Biochemist: One valine on a strand of the sporulation protein YabP, from Eubacteriales, has antibody side chains crowded around it. This is the target sequence, possibly a single domain: MEEKIKQRRSHRLNMEDRKRLEMTGISDVISFDLNKILLETDYGVITVKGDNLHVNRLSVEKGELDIDGSIQSLEYSEVSSFGKKGESFFSRLMR

And this is the starting antibody Fv: VH: QVQLQQPGAELVKPGASVKLSCKASGYTFTLYFMHWVKQRPGHGLEWIGEILPLILQINYNEKIQKKATLTADKSSSTAFMQLSSLTSEDSAVYYCARQTSETPMGVWGAGTTVTVSS VL: DILLTQSPAILSVSPGERVSFSCRASQSIGNKLHWYQQRTNGSPRLLIKYATTLMSGIPSRFSGSGSGTDFTLSINSVESEDIANYYCQQKSGRPATFGSGTKLEIK

Folding the sequences together gives this model.
Amino acid sequence: MEEKIKQRRSHRLNMEDRKRLEMTGISDVISFDLNKILLETDYGVITVKGDNLHVNRLSVEKGELDIDGSIQSLEYSEVSSFGKKGESFFSRLMR
Amino acid sequence: QVQLQQPGAELVKPGASVKLSCKASGYTFTLYFMHWVKQRPGHGLEWIGEILPLILQINYNEKIQKKATLTADKSSSTAFMQLSSLTSEDSAVYYCARQTSETPMGVWGAGTTVTVSS
Amino acid sequence: DILLTQSPAILSVSPGERVSFSCRASQSIGNKLHWYQQRTNGSPRLLIKYATTLMSGIPSRFSGSGSGTDFTLSINSVESEDIANYYCQQKSGRPATFGSGTKLEIK
């Protein structure tokens, strides 16, 4: 069975004052809490660490996520055990 | 058609609690913020707080005395605000309003008039 | 908290006149200022989002301008159905805040 090649979704970040982070190209939210957010993109998994991290704006359809709080770090990693196997976090939460 | 349905009136005694409901229809309830706004005669509009049901994120207006507890029921697409320890200062119209990713509080309920009287 | 100051408290005009509502923020909020109309016994109705963007279904006689700290809502030819209270609102930060409102009256 041939693997289907997926067209990559554009991914952008804009950070203001380390207090606001606006993101596009978010395909899934792996986890979200006050100190750590893991997000899936076509370019890898982003780990955002900080304090008092909150959603300010969310568009699941457009893959857009704005957060605020105190942002300490952003790190990209390759997809491993977080691959697109099974139902997405957003789909499970909407059920 | 997006709608937010609120009961019209609640009459309650001082010191009691009341749980106000806001039933959403016409959109995916869990994906959007629900806001609650208080309006006393002569005091304008006061933001109470917001809830994002998808991740159960709740933010309250910390400048005002905490009276409200926000919850949401995904199965009935209903947001709730419980007001506790009621006094005459809590007599007001309470609105729910939905925010989307593109639009601030753009869809409003008709409001629930809460009257606190002895 | 971001304070929104609306002036004047009351505007009295004749039908067909141009009217302007002022809203001033205590600190810069970019374009994150929204305008609401509330008629007697009605719910707030969003007129203008993000300072200048007219909502669908709102008559074109309404417009918004401004950025940063100074914002204006305008009606270029007032009609009797425009009698209402008008509020500005921001959510650049939490808590969201509303201005105290401006009442529009017909002479």

Numbering sequentially along each chain, how do they meet?

Structural biologist: All the structures and binding effects here are computed, not measured. That valine is target V55, touched by heavy-chain F33, L52, I55 and Q57. Heavy-chain L54 rests against target F90 and L93, while heavy-chain E102 and light-chain R94 form salt bridges with target K62 and D68, respectively.

Biochemist: What do heavy-chain L54V and M105F do?

Structural biologist: Predicted affinity increases, making this mutant the parent sequence. The shorter CDR-H2 side chain trades target F90 and L93 for F89, and position 105 in CDR-H3 has no stable target contact before or after. Heavy-chain L31 loses target M94, and heavy-chain K74 its hydrogen bond to target L93. These contacts don't explain the gain.

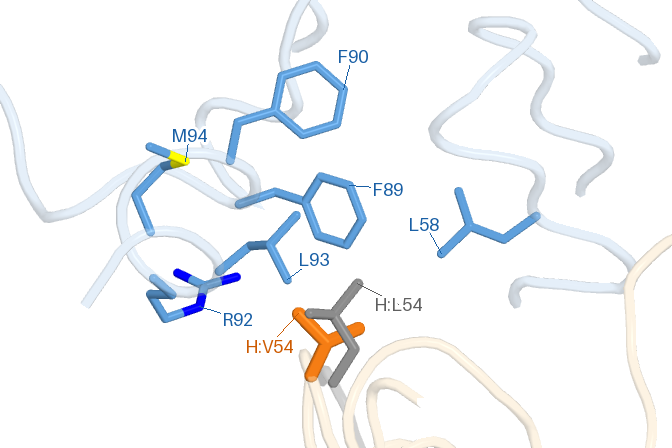
Heavy-chain L54V near target F89, F90 and L93, with the old side chain gray, the new one orange and target residues blue. Only one of the repeated predictions is pictured each time, with dashes for its possible hydrogen bonds; some don't hold up in repeat predictions, and the text doesn't count them.

Biochemist: And heavy-chain L31E with L56G?

Structural biologist: Predicted binding is stronger, and both mutations join the parent sequence. In CDR-H1, the glutamate keeps leucine's contact with target V60 but loses L93. Position 56 makes no lasting contact either way. However, heavy-chain L52 now reaches target L58, and heavy-chain N59 and Q99 hydrogen-bond to target H54 and the N56 backbone, respectively. Glycine may let CDR-H2 settle differently, though neither mutation is tested alone.

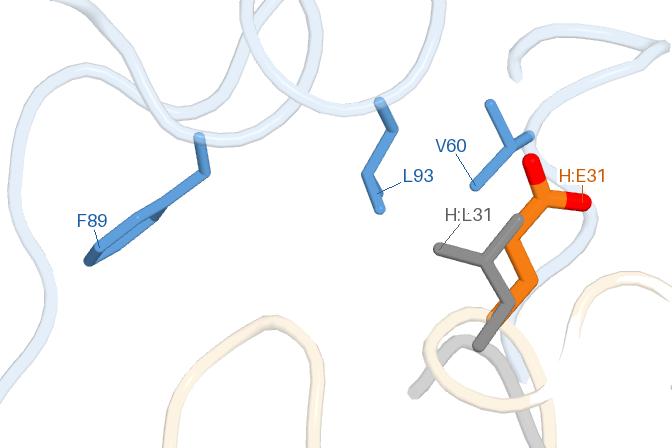
Heavy-chain L31E with target V60, F89 and L93.

Biochemist: What about heavy-chain L52Y and S101T?

Structural biologist: The calculation strongly disfavors them. Tyrosine keeps target V55 but loses L58. Threonine, in CDR-H3, retains target R57 and S59 and adds a hydrogen bond to the L58 backbone. The light chain gains polar contacts too, but heavy-chain E31 loses target V60 and heavy-chain N59 loses target H54. Perhaps the bulky ring disturbs the fit more than new bonds can repay.

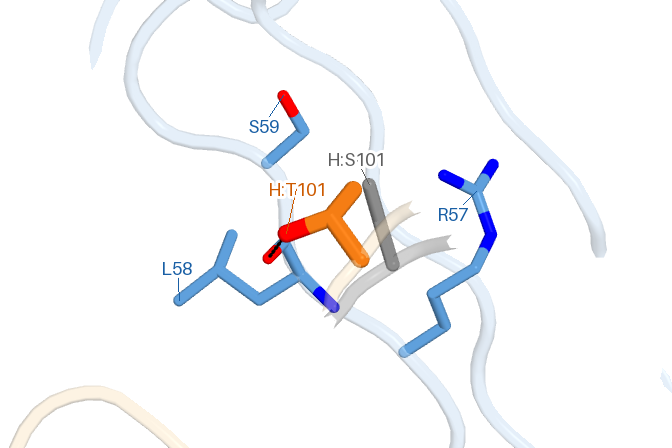
Heavy-chain S101T beside target R57, L58 and S59.

Biochemist: How do heavy-chain F33K and L52M fare?

Structural biologist: Predicted affinity decreases sharply. The model cannot place the antibody reliably, so the new contacts are unknown. In the parent sequence, F33 in CDR-H1 covers target V55 and N56, and L52 touches target V55 and L58. Lysine would bring a charge into that packing, a plausible cost.

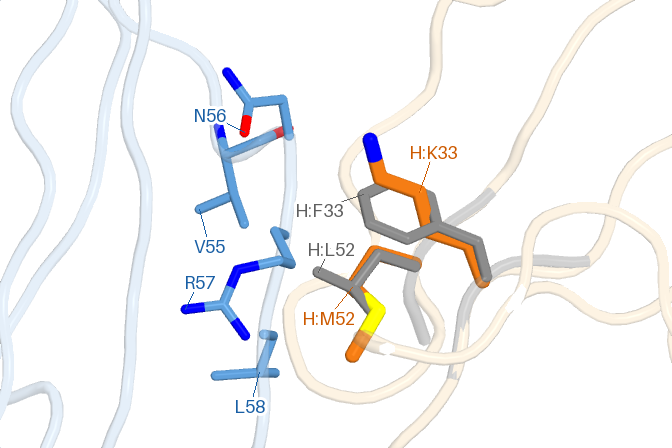
Heavy-chain F33K and L52M laid onto the parent's pose, with target V55, N56 and L58.

Biochemist: Suppose we take heavy-chain E31A and V54L.

Structural biologist: That pair is computed to be unfavorable. Position 31 exchanges target V60 for L93, which heavy-chain T28 also touches. Position 54, lying against target F90 and L93 in the current parent, moves to F89 and L93. Losing V60 may matter, but the two effects can't be separated.

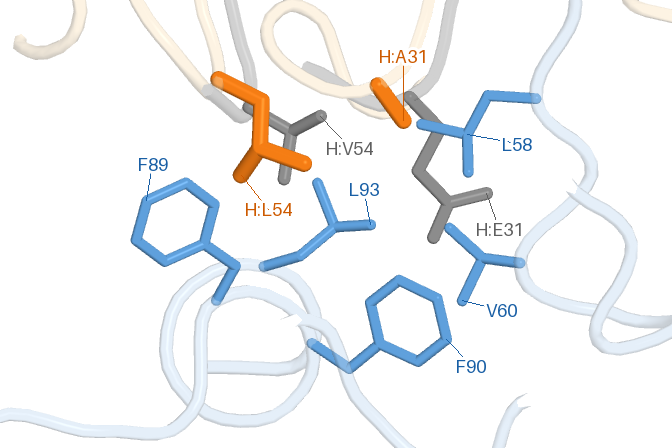
Heavy-chain V54L and E31A with target V60, F89, F90 and L93.

Biochemist: What happens with heavy-chain Q57E and light-chain K32L?

Structural biologist: Predicted binding is much weaker, with no trustworthy arrangement of the complex. Removing the CDR-L1 lysine should relieve repulsion from target R20. But heavy-chain Q57 lies against target H54 and V55 and hydrogen-bonds to the V55 backbone. Glutamate lacks glutamine's side-chain donor and adds a charge, which could outweigh that relief.

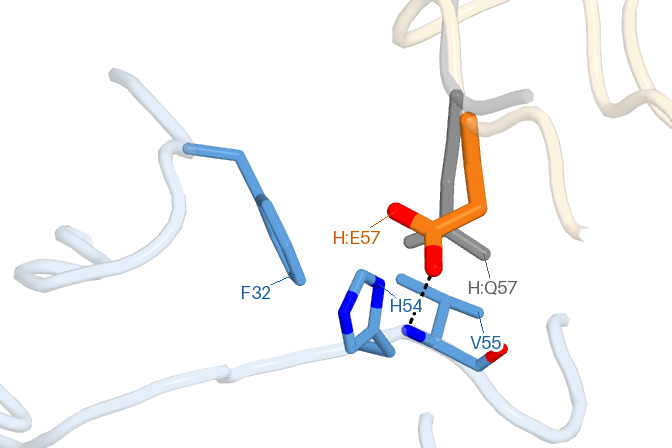
Heavy-chain Q57E near target F32, H54 and V55.

Biochemist: And heavy-chain T30E together with V54L?

Structural biologist: The calculation favors this mutant, which becomes the parent sequence. Leucine keeps valine's contacts with target F90 and L93 and adds F89, spanning the helix's hydrophobic face. Position 30 in CDR-H1 stays against target L93, now joined by heavy-chain E31. The broader packing may help, but V54L also appears in the disfavored E31A mutant, so its effect seems to depend on its partner.

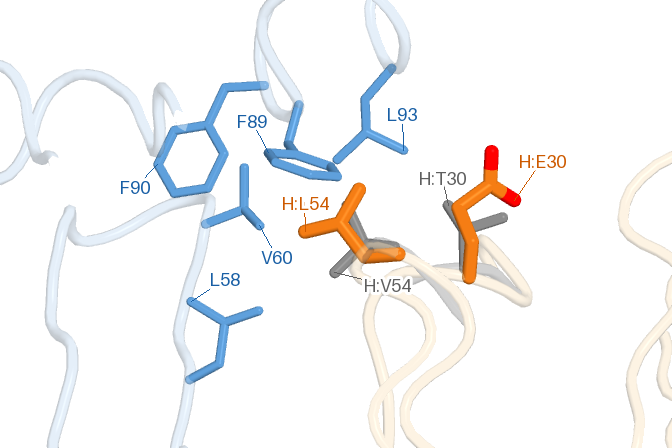
Heavy-chain V54L and T30E with target F89, F90 and L93.

Biochemist: How about heavy-chain L54I and Q57F?

Structural biologist: They are predicted to weaken binding greatly, and the docking becomes uncertain. Isoleucine branches closer to the backbone and may fit target F89, F90 and L93 less well. Phenylalanine cannot supply glutamine's hydrogen bond to target V55, a loss this mutant may share with Q57E.

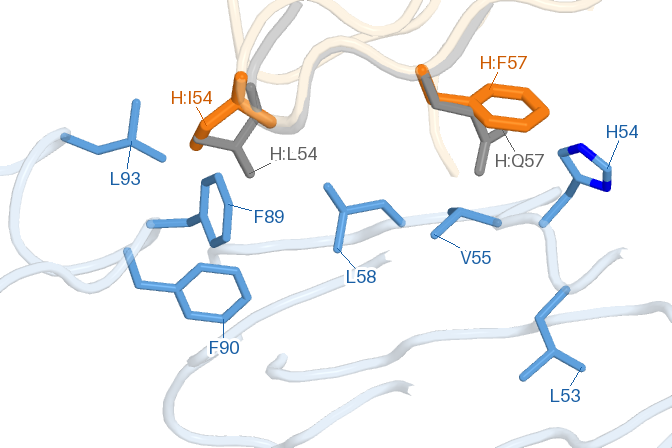
Heavy-chain L54I and Q57F laid onto the parent's pose, with target H54, V55, F89, F90 and L93.

Biochemist: What of heavy-chain F33Y and I55V?

Structural biologist: Predicted affinity decreases steeply, and no dependable pose emerges. Tyrosine adds a hydroxyl to the ring on target V55 and N56, while valine shortens a CDR-H2 side chain that reaches target F32, V55 and F89. Such a response to conservative mutations suggests a tight fit at one or both positions.

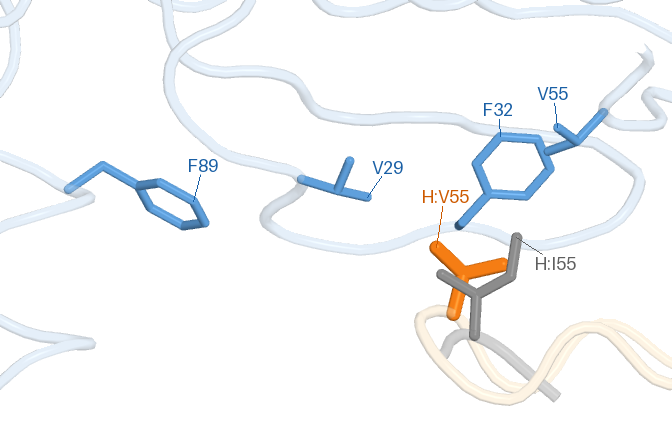
Heavy-chain I55V with target F32, V55 and F89.

Biochemist: Take heavy-chain L54V with light-chain A96P.

Structural biologist: This is computed to be highly unfavorable. Valine gives up target F89 and F90 and only grazes L58, R92 and L93. Heavy-chain E31 loses target L93, and light-chain R94 loses a hydrogen bond to the target V55 backbone. Position 96 has no regular target contact in either form, but proline might reshape CDR-L3. Earlier parents accommodate the valine, so it may not be solely responsible.

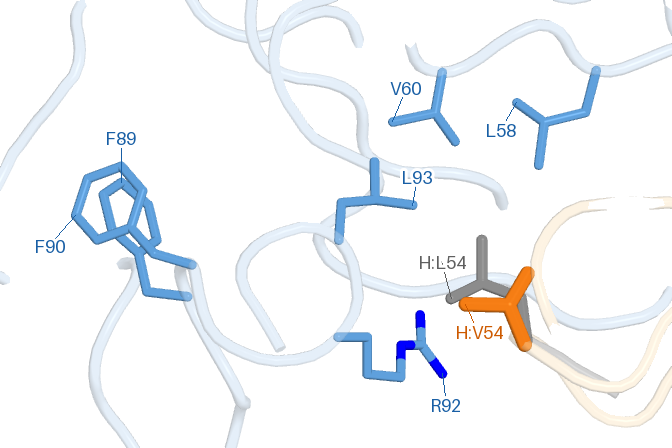
Heavy-chain L54V with target L58, F89, F90, R92 and L93.

Biochemist: What do heavy-chain E31W and I55D give?

Structural biologist: Far weaker predicted binding, without a reliable model of the interface. Aspartate would put a charge where isoleucine meets target F32, V55 and F89, probably a costly burial. Tryptophan might also crowd target V60 and L93, which the glutamate touches.

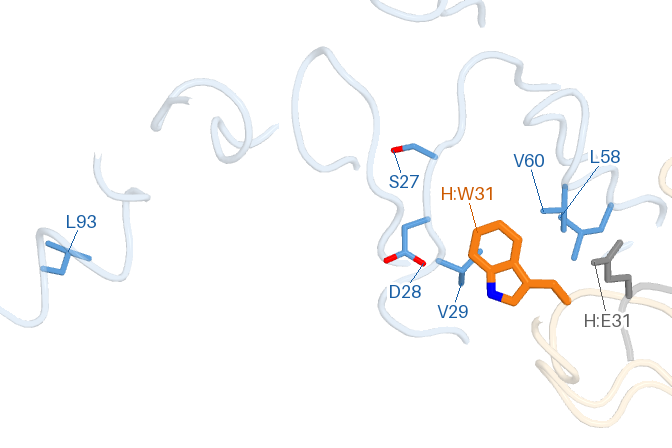
Heavy-chain E31W near target L58, V60 and L93.

Biochemist: And heavy-chain E30S with E31R?

Structural biologist: Predicted affinity decreases. Arginine keeps target V60 and forms a salt bridge with target E61, to which heavy-chain Y32 also hydrogen-bonds. Yet positions 30 and 31 both let go of target L93. The new polar contacts apparently don't compensate for releasing the helix.

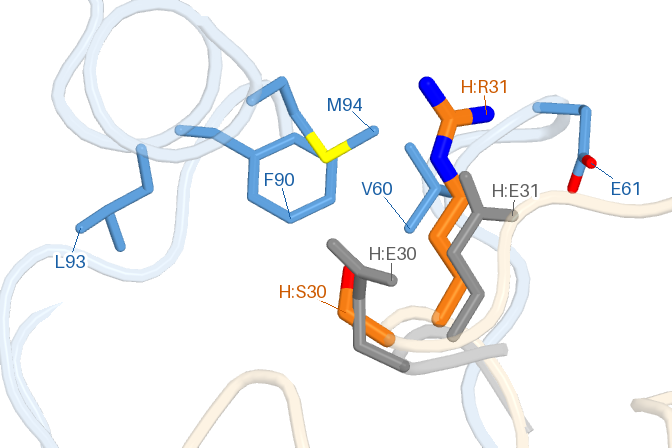
Heavy-chain E31R and E30S with target V60, E61 and L93.

Biochemist: How does the mutant with heavy-chain F33W and L52S compare?

Structural biologist: It is heavily disfavored by the calculation, and its placement is unresolved. Tryptophan may be too large for phenylalanine's place on target V55 and N56, while small, polar serine is unlikely to replace leucine's packing against target V55 and L58.

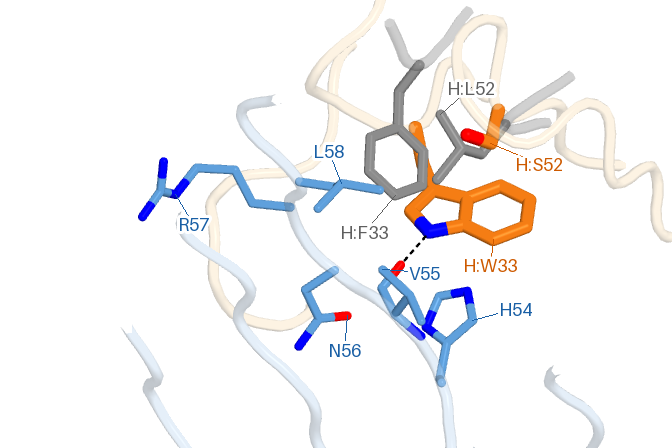
Heavy-chain F33W and L52S with target V55, N56 and L58.

Biochemist: What about heavy-chain E31V and L54F?

Structural biologist: These are predicted to weaken binding substantially. Valine preserves the contacts with target V60 and L93. Phenylalanine keeps target F89 but exchanges F90 and L93 for L58. Meanwhile heavy-chain L52 loses target L58 and heavy-chain I55 loses target F89, as though the ring displaces its neighbors.

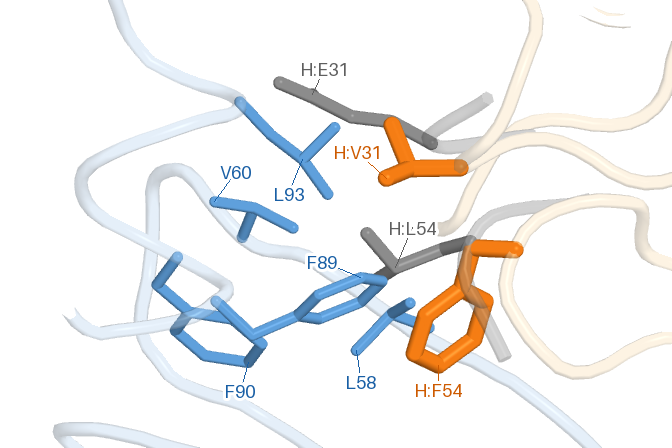
Heavy-chain L54F and E31V with target L58, V60, F89, F90 and L93.

Biochemist: And heavy-chain E31Q plus F33R?

Structural biologist: Predicted binding is much weaker, and the model settles on no convincing complex. Glutamine is close in size to the glutamate on target V60 and L93. Arginine seems the likelier problem, replacing the ring on target V55 and N56 with a positive charge near target R57.

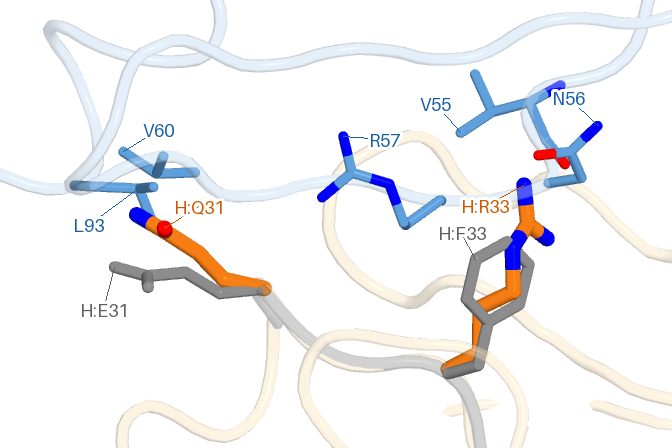
Heavy-chain F33R and E31Q laid onto the parent's pose, with target V55, N56, R57, V60 and L93.

Biochemist: What happens with heavy-chain E31G and F33H?

Structural biologist: The pair is computed to be very unfavorable. Histidine keeps target V55 and N56 and hydrogen-bonds to the V55 backbone, while light-chain R94 loses its own bond there. Glycine abandons target V60 and merely brushes L58 and L93. Despite added contacts with target R57 and H54 elsewhere, reduced nonpolar packing may dominate.

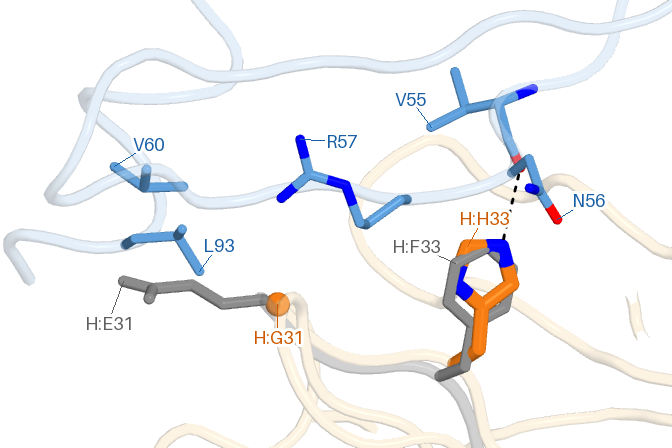
Heavy-chain F33H and E31G with target V55, N56, V60 and L93.

Biochemist: How do heavy-chain E30R and L52V come out?

Structural biologist: Predicted affinity decreases. Arginine leaves target L93 and just skims M94, and heavy-chain E31 loses target L93 too. Valine loses target V55 and scarcely reaches L58. Heavy-chain F33 picks up target R57 and light-chain R94 target H54, but looser packing on both helix and strand probably costs more.

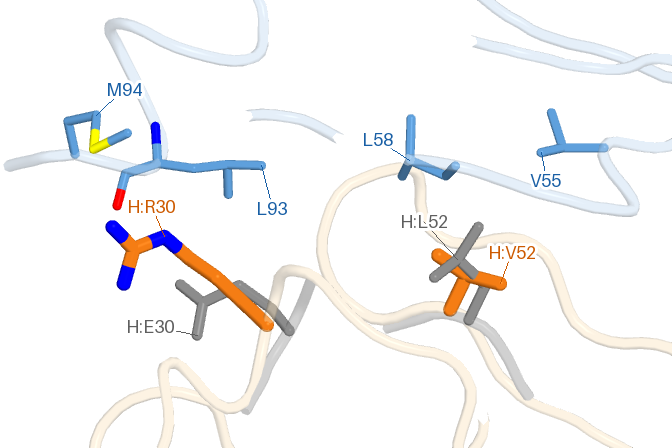
Heavy-chain L52V and E30R with target V55, L58, L93 and M94.

Biochemist: Which sequence is best overall?

Structural biologist: The parent sequence carrying heavy-chain T30E, L31E, L56G and M105F, with position 54 back at leucine. Its predicted binding is much stronger than the start's, though confidence in the interface is only moderate: VH: QVQLQQPGAELVKPGASVKLSCKASGYTFEEYFMHWVKQRPGHGLEWIGEILPLIGQINYNEKIQKKATLTADKSSSTAFMQLSSLTSEDSAVYYCARQTSETPFGVWGAGTTVTVSS VL: DILLTQSPAILSVSPGERVSFSCRASQSIGNKLHWYQQRTNGSPRLLIKYATTLMSGIPSRFSGSGSGTDFTLSINSVESEDIANYYCQQKSGRPATFGSGTKLEIK

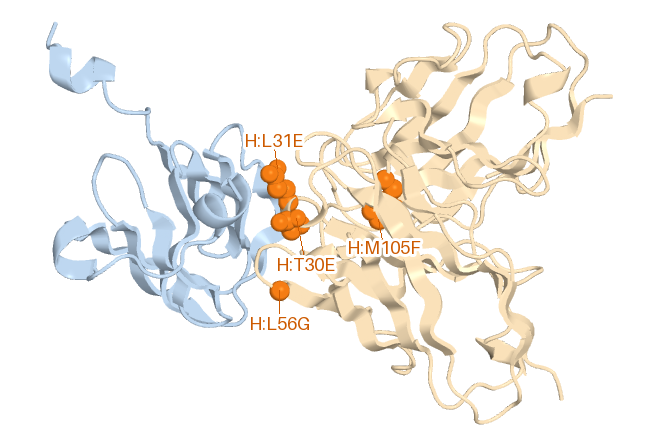
The final complex, with the target pale blue, the antibody pale orange and side chains that differ from the start as orange spheres.

Biochemist: So what does this target want from a binder?

Structural biologist: The predictions favor closely fitted hydrophobic side chains around target V55: heavy-chain F33, L52 and I55. Heavy-chain L54 extends that surface across target F89, F90 and L93, while E30 and E31 on the same chain cover target L93 and V60, apparently through packing rather than charge pairing.

The favored polar contacts are hydrogen bonds from heavy-chain Q57, N59 and Q99 to the target V55 backbone, H54 and the N56 backbone, respectively. Salt bridges join heavy-chain E102 to target K62 and light-chain R94 to target D68.

Because the mutations come in pairs, individual preferences remain inferences. Still, the predictions favor keeping the glutamine at heavy-chain 57 and avoiding charges at heavy-chain 33 and 55, larger rings at 33, 52 and 54, shorter side chains at 52 and 55, and new polar contacts that come at the expense of packing on target V55, V60 or L93.